Scientist: The target is a DUF4440 domain-containing protein from a Candidatus Melainabacteria bacterium, possibly just one domain of it: MDTTTVQYEIQVLEDKLVEAELRPDPNFFQTYLDDNAIMVNEGNAAMMKDKVVAAHQPGAGPKFTRVEMFDMQIIDHGTAAVVVCNGEYEMPGKTHKLKFTRTWVKKPEGWRIVSGTVA

The starting binder is a nanobody: QVQLVETGGGLVQAGGSLRLSCAASGRNSNRLPMAWFRQAPGTEREFVALIVLAGGPSYADSVKGRFVISRDNDKNMAYLQMNSLKSEDTAIYYCGARKRRTYIENLSSDEVDYWGQGTQVTVSS

Folding the sequences together gives this model.
Amino acid sequence: MDTTTVQYEIQVLEDKLVEAELRPDPNFFQTYLDDNAIMVNEGNAAMMKDKVVAAHQPGAGPKFTRVEMFDMQIIDHGTAAVVVCNGEYEMPGKTHKLKFTRTWVKKPEGWRIVSGTVA
Amino acid sequence: QVQLVETGGGLVQAGGSLRLSCAASGRNSNRLPMAWFRQAPGTEREFVALIVLAGGPSYADSVKGRFVISRDNDKNMAYLQMNSLKSEDTAIYYCGARKRRTYIENLSSDEVDYWGQGTQVTVSS
């Protein structure tokens, strides 16, 4: 089956993102968020890159026991890609069910996330 | 639909090595996490190894240091290199794939979406 080069490259990065959410890795987000990236969580003020990176420092956020992404669609726009997926984040006694969008843009230095939402 | 076909099973003496292959085909199959499970007579299917598209592989404790999972994404293949085989490794080995993207160290068989038909590995003493 035909997976485009963009879809393959973005799937690689999206799999790394799943690990970086579970075992929080500020270096992933420092590298792959564009400096002007904007992240919106429903009902909250938009978060810029510095706050997203800080939220992934060890001990800064909730400790998850499992993070999964599923029903993922990667829409190839050439030098951009749009990802839509569902997520499940587990912590003791609670599972958060979330919906994500993420927009990746290919920059000279590689792919970077420029925008995302979570609901 | 994703189809998985295992090859490479057979009879091997204890201490020997064997390499299993799993060919995947079907829509988006080249992006799926792939796993190996095994089932000995009278037991439930047990997790052996998992490989995601990017990230480190995961192994059951009973095979760590002896088995190596790998993949060739261009050929849409997953491999299980089995070294230092023991009689306890005798089982039908199944290739599996799943739709969910995850980073977990122990995968349950009911979390696998697609299965191959299995290939027999028999380790003689």

Where do they meet?

Colleague: At a helical face of the target, from Y8 to L22, and the neighboring strand residues T65 to F70 and E88, with M1, T3 and R23 in nearby loops. Numbering is sequential along each chain, with no antibody scheme. Every structure and outcome here is computed rather than measured.

Scientist: What does R98K do in the binder's CDR3?

Colleague: It ranks far worse than the start. R98 forms a salt bridge with target E68, and with lysine there is no reliable pose. The charge is retained, so arginine's reach or its broad hydrogen-bonding tip probably matters.

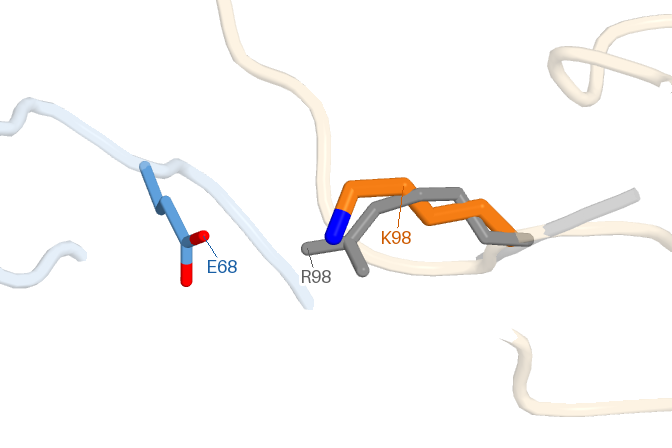
R98K beside target E68, with the old side chain gray, the new one orange and target residues blue. Each close-up shows one of several predicted models, with close polar atoms joined by dashes; the text goes by what most predictions agree on, which may be fewer bonds.

Scientist: And S29F, in CDR1?

Colleague: That is computed to be strongly unfavorable. Binder S29 has no lasting contact with the target, so the contacts don't explain why the pose becomes uncertain.

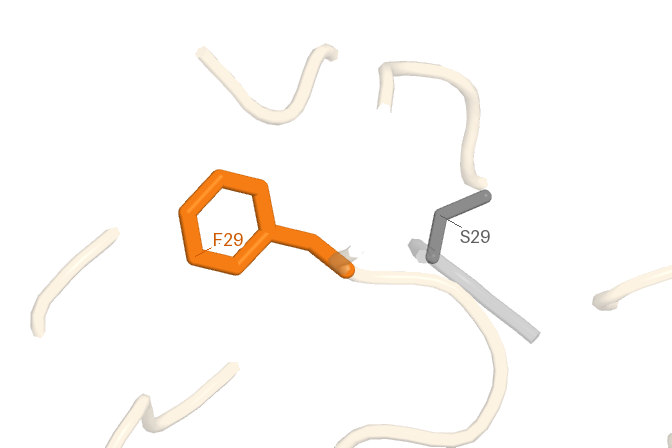
S29F, with no target residue near enough to draw.

Scientist: How about N30P with R98M?

Colleague: The pair ranks far worse, and its placement is uncertain. Proline lacks the amide side chain of binder N30, which hydrogen-bonds to target T3, and methionine cannot form a salt bridge with target E68. Either loss could be responsible.

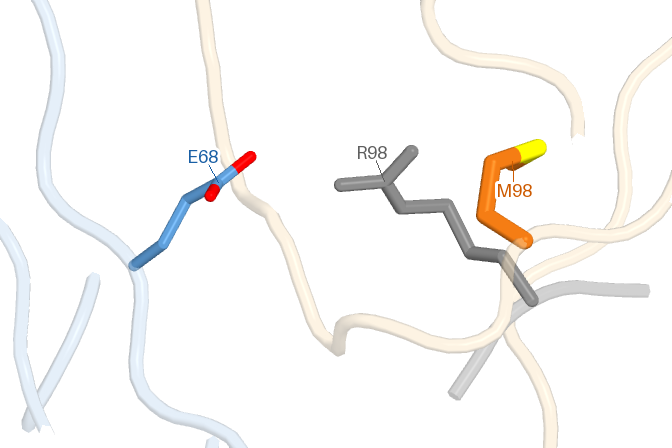
R98M beside target E68.

Scientist: What happens with Y103N in CDR3?

Colleague: It ranks worse. The tyrosine lies against target E19, L22 and R23, whereas asparagine keeps only E19, adding a hydrogen bond there. That bond apparently cannot replace the ring's broad coverage.

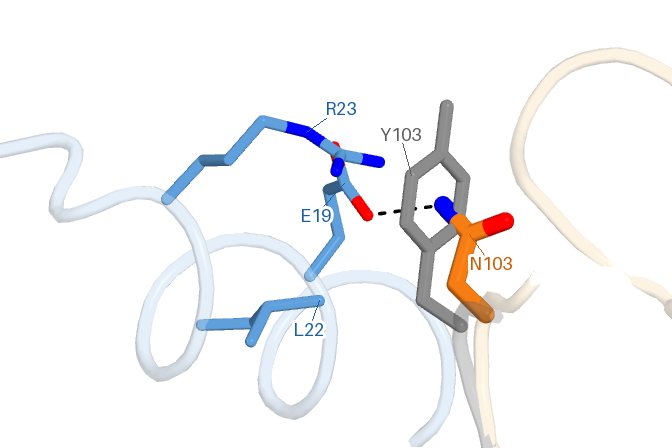
Y103N with target E19, L22 and R23.

Scientist: What about L53F in CDR2 with T102I in CDR3?

Colleague: Together they are computed to be highly unfavorable, with no dependable binding mode. Binder L53 nestles against target Y8, Q11 and V12, while binder T102 hydrogen-bonds to target E68. The ring may crowd the helix, or isoleucine may suit the acidic neighbor poorly; this design cannot tell us which.

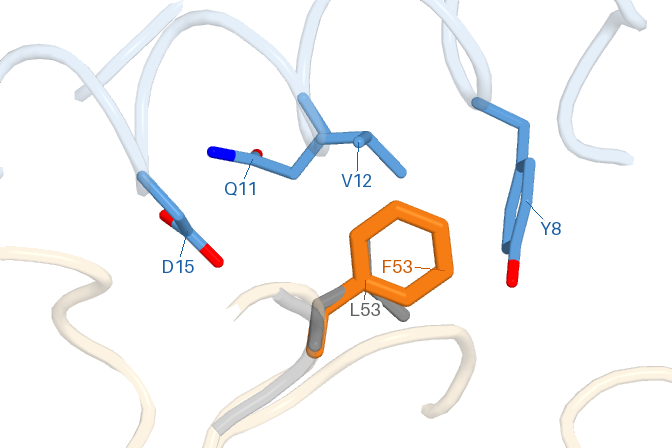
L53F overlaid on the earlier pose, with target Y8, Q11, V12 and D15.

Scientist: And R98Y?

Colleague: It ranks far worse, without a convincing pose. Tyrosine can donate a hydrogen bond but offers target E68 no positive charge. Like lysine, it seems unable to stand in for arginine.

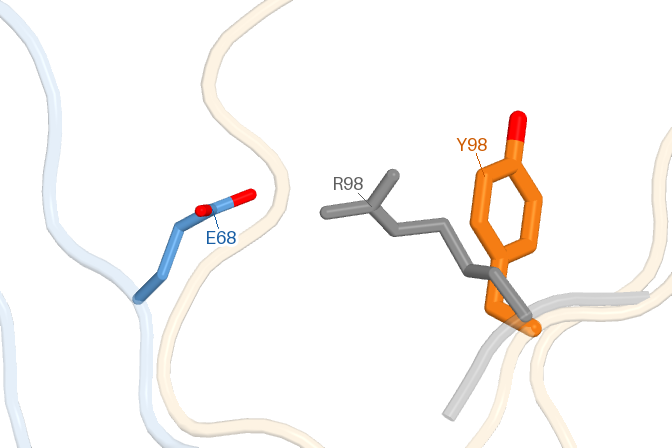
R98Y overlaid on the earlier pose, beside target E68.

Scientist: How does R31Y in CDR1 fare with A54G in CDR2?

Colleague: This design ranks better and becomes the current lead. Binder R31 rests on target T3 and Q11; the tyrosine keeps T3 and trades Q11 for Y8, a plausible aromatic partner. Binder A54 leans on target V12 and K16, whereas glycine makes backbone hydrogen bonds to target D15 and K16. Losing the methyl may let the loop settle closer, though neither change can be credited alone.

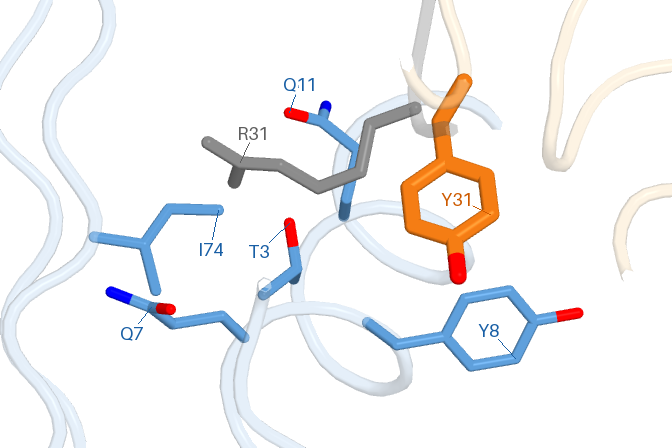
R31Y with target T3, Q7, Y8, Q11 and I74.

Scientist: What does G55D do to that lead?

Colleague: The change is computed to be strongly unfavorable, leaving the pose unresolved. Binder G55 only grazes target D15, K16 and E19. Aspartate would put a negative charge near two acids and restrict the backbone, and either could hurt.

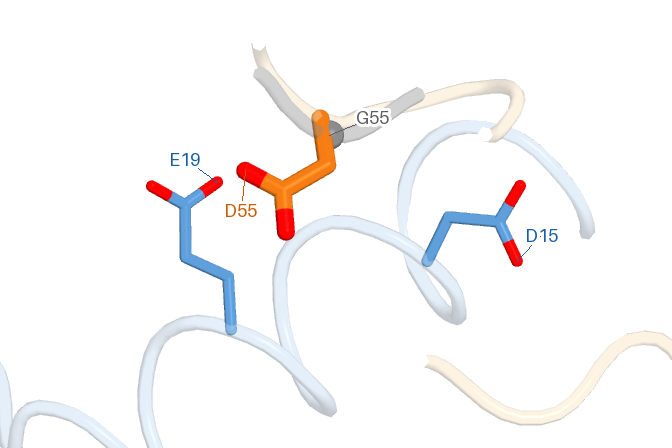
G55D overlaid on the earlier pose, with target D15 and E19.

Scientist: And T102G?

Colleague: It ranks better and is carried forward. The threonine presses on target E68, while glycine just brushes target V18, V67 and E68. Binder I104 now reaches target E68, although binder Y103 loses a hydrogen bond to target R23. Removing the side chain may give CDR3 room to fit against the strand.

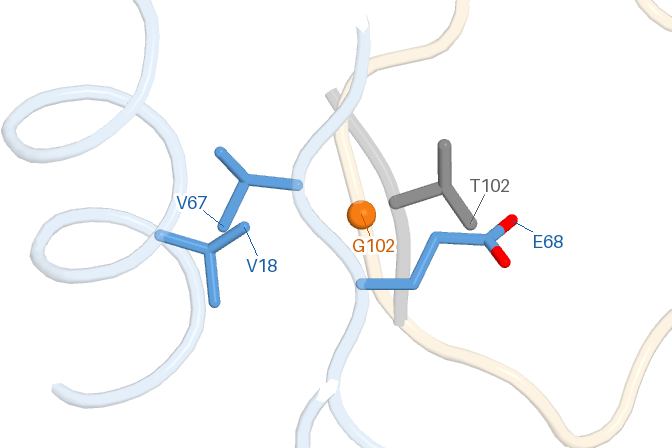
T102G with target V18, V67 and E68.

Scientist: What does S29F do in this background?

Colleague: It ranks about the same as the current lead, so serine stays. Neither residue holds a contact with the target, though binder E105 loses its salt bridge to target R23. Given the earlier result, this change's effect evidently depends on the rest of the binder.

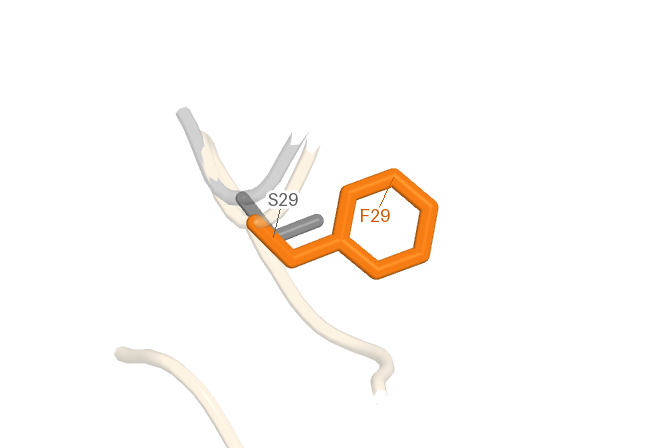
S29F, with no target residue within drawing range.

Scientist: How about R100G in CDR3?

Colleague: That is computed to be unfavorable. The arginine lies over target E68 and F70 and forms salt bridges with target E68 and E88; glycine merely skims the strand. Salt bridges from binder E105 to target R23 and binder E111 to target R66 also vanish. This spot seems to need a long, positive side chain.

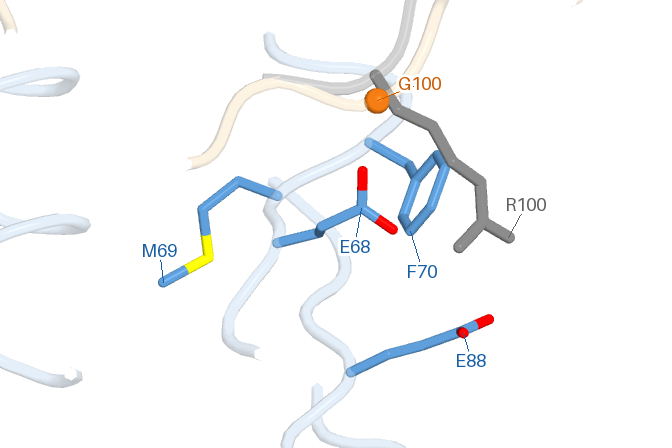
R100G with target E68, M69, F70 and E88.

Scientist: And L53S combined with R101N?

Colleague: The combination ranks far worse and yields no trustworthy pose. Serine is too small to reproduce leucine's packing on target Y8, Q11 and V12. Binder R101 touches target Q11, pairs backbones with target M69 and forms a salt bridge with target D15, which neutral asparagine cannot do. The blame could lie with either change.

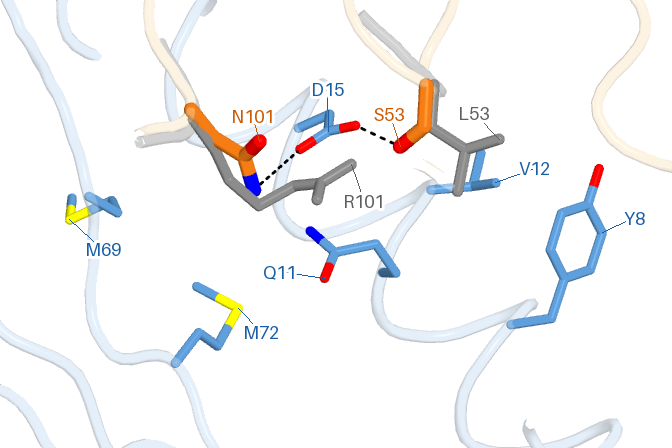
R101N and L53S with target Y8, Q11, V12, D15, M69 and M72.

Scientist: What about V52M, in CDR2?

Colleague: It is computed to be favorable, making this the current lead. Both residues sit against target D15. The longer, more flexible methionine may fit more snugly, but the contacts show no clear reason.

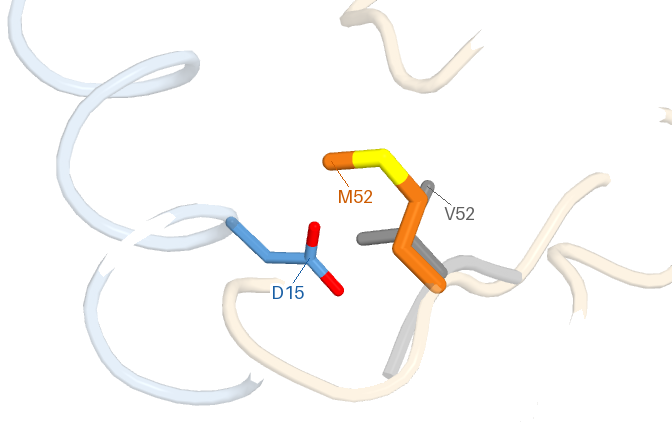
V52M beside target D15.

Scientist: And D110S, in CDR3?

Colleague: The ranking is essentially unchanged, and aspartate stays. Neither side chain engages the target steadily, which fits a neutral result. Elsewhere, binder R100 comes near the similarly charged target R66.

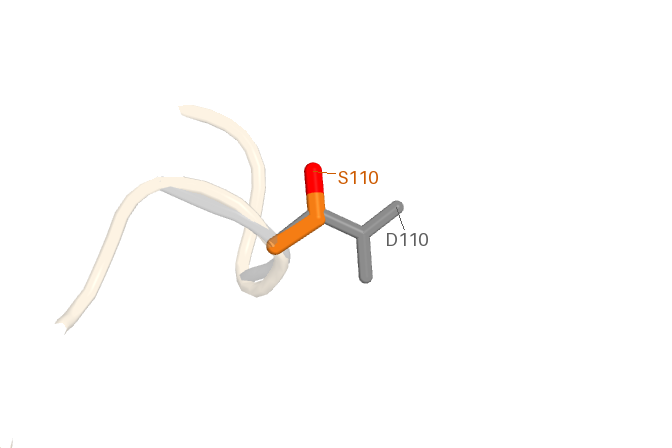
D110S, with no target residue close enough to show.

Scientist: How does L53I do with I104D?

Colleague: The pair ranks better and becomes the current lead. Isoleucine preserves leucine's packing on target Y8, Q11 and V12 and its backbone hydrogen bond to target D15. Binder I104 lies on target R66 and E68; aspartate keeps R66 but brings its charge near E68. Binder E105 now rests on target T65 and pairs backbones with it. That may offset the costs: binder R100 nears target R66, and binder E111 loses its salt bridge to that arginine. Neither change is isolated.

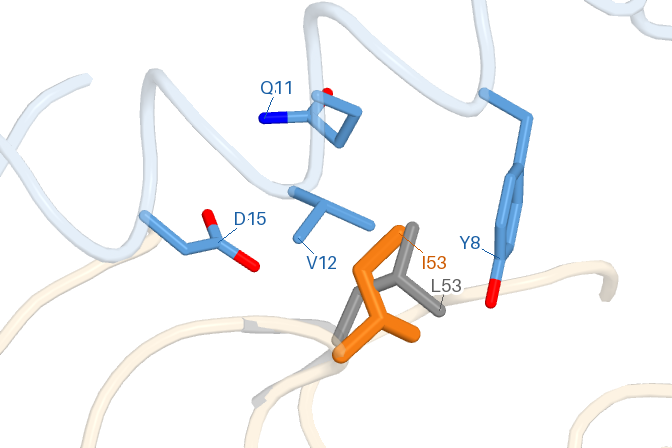
L53I with target Y8, Q11, V12 and D15.

Scientist: And R98G with Y103I?

Colleague: That design ranks far worse. Glycine gives up the salt bridge to target E68. Isoleucine keeps target E19 and L22 but loses the tyrosine's contact with target V18 and its backbone bond to target V67. Binder E105 leaves target T65, and binder Y31 leaves target Y8. New hydrogen bonds, from binder N28 to target T3 and binder R101 to target Q11, apparently don't compensate. Both changes may contribute.

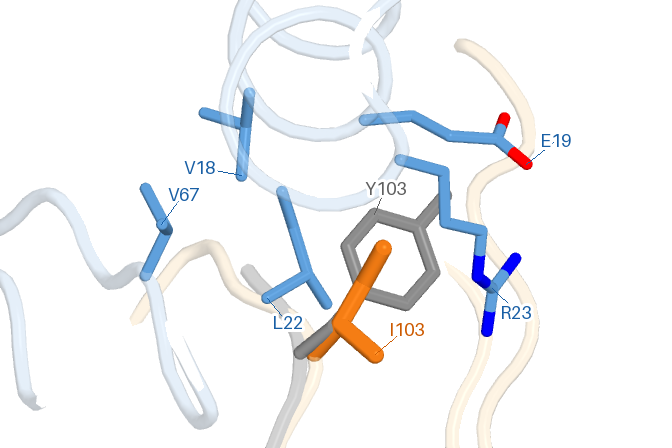
Y103I with target V18, E19, L22, R23 and V67.

Scientist: Which design is best overall?

Colleague: The one carrying R31Y, V52M, L53I, A54G, T102G and I104D. It ranks far better than the start, and its interface is predicted with confidence: QVQLVETGGGLVQAGGSLRLSCAASGRNSNYLPMAWFRQAPGTEREFVALIMIGGGPSYADSVKGRFVISRDNDKNMAYLQMNSLKSEDTAIYYCGARKRRGYDENLSSDEVDYWGQGTQVTVSS

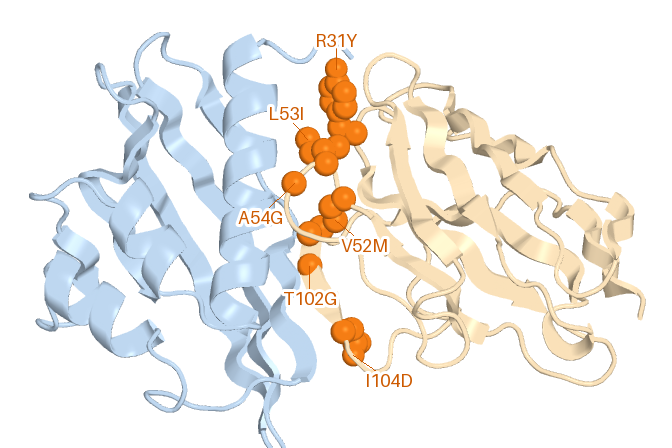
The whole final complex, with the target pale blue, the binder pale orange and side chains that differ from the start as orange spheres.

Scientist: So what does this target want from a binder?

Colleague: The predictions favor arginines facing its acids: binder R98 at target E68, binder R100 at target E68 and E88, and, on less direct evidence, binder R101 at target D15. Along the target helix, they favor tyrosine at binder 103 over V18, E19 and L22, a branched aliphatic residue at binder 53 against Y8, Q11 and V12, and methionine at binder 52 beside D15. Tyrosine at binder 31 and glycine at 54 are favored as a pair, and aspartate at 104 in company with isoleucine at 53.

They also favor glycine at binder 102, in a CDR3 whose backbone bonds to target T65, V67 and M69. They argue against replacing binder R98, even with lysine, shrinking binder R100 or Y103, or putting an acid at binder 55, near target D15 and E19.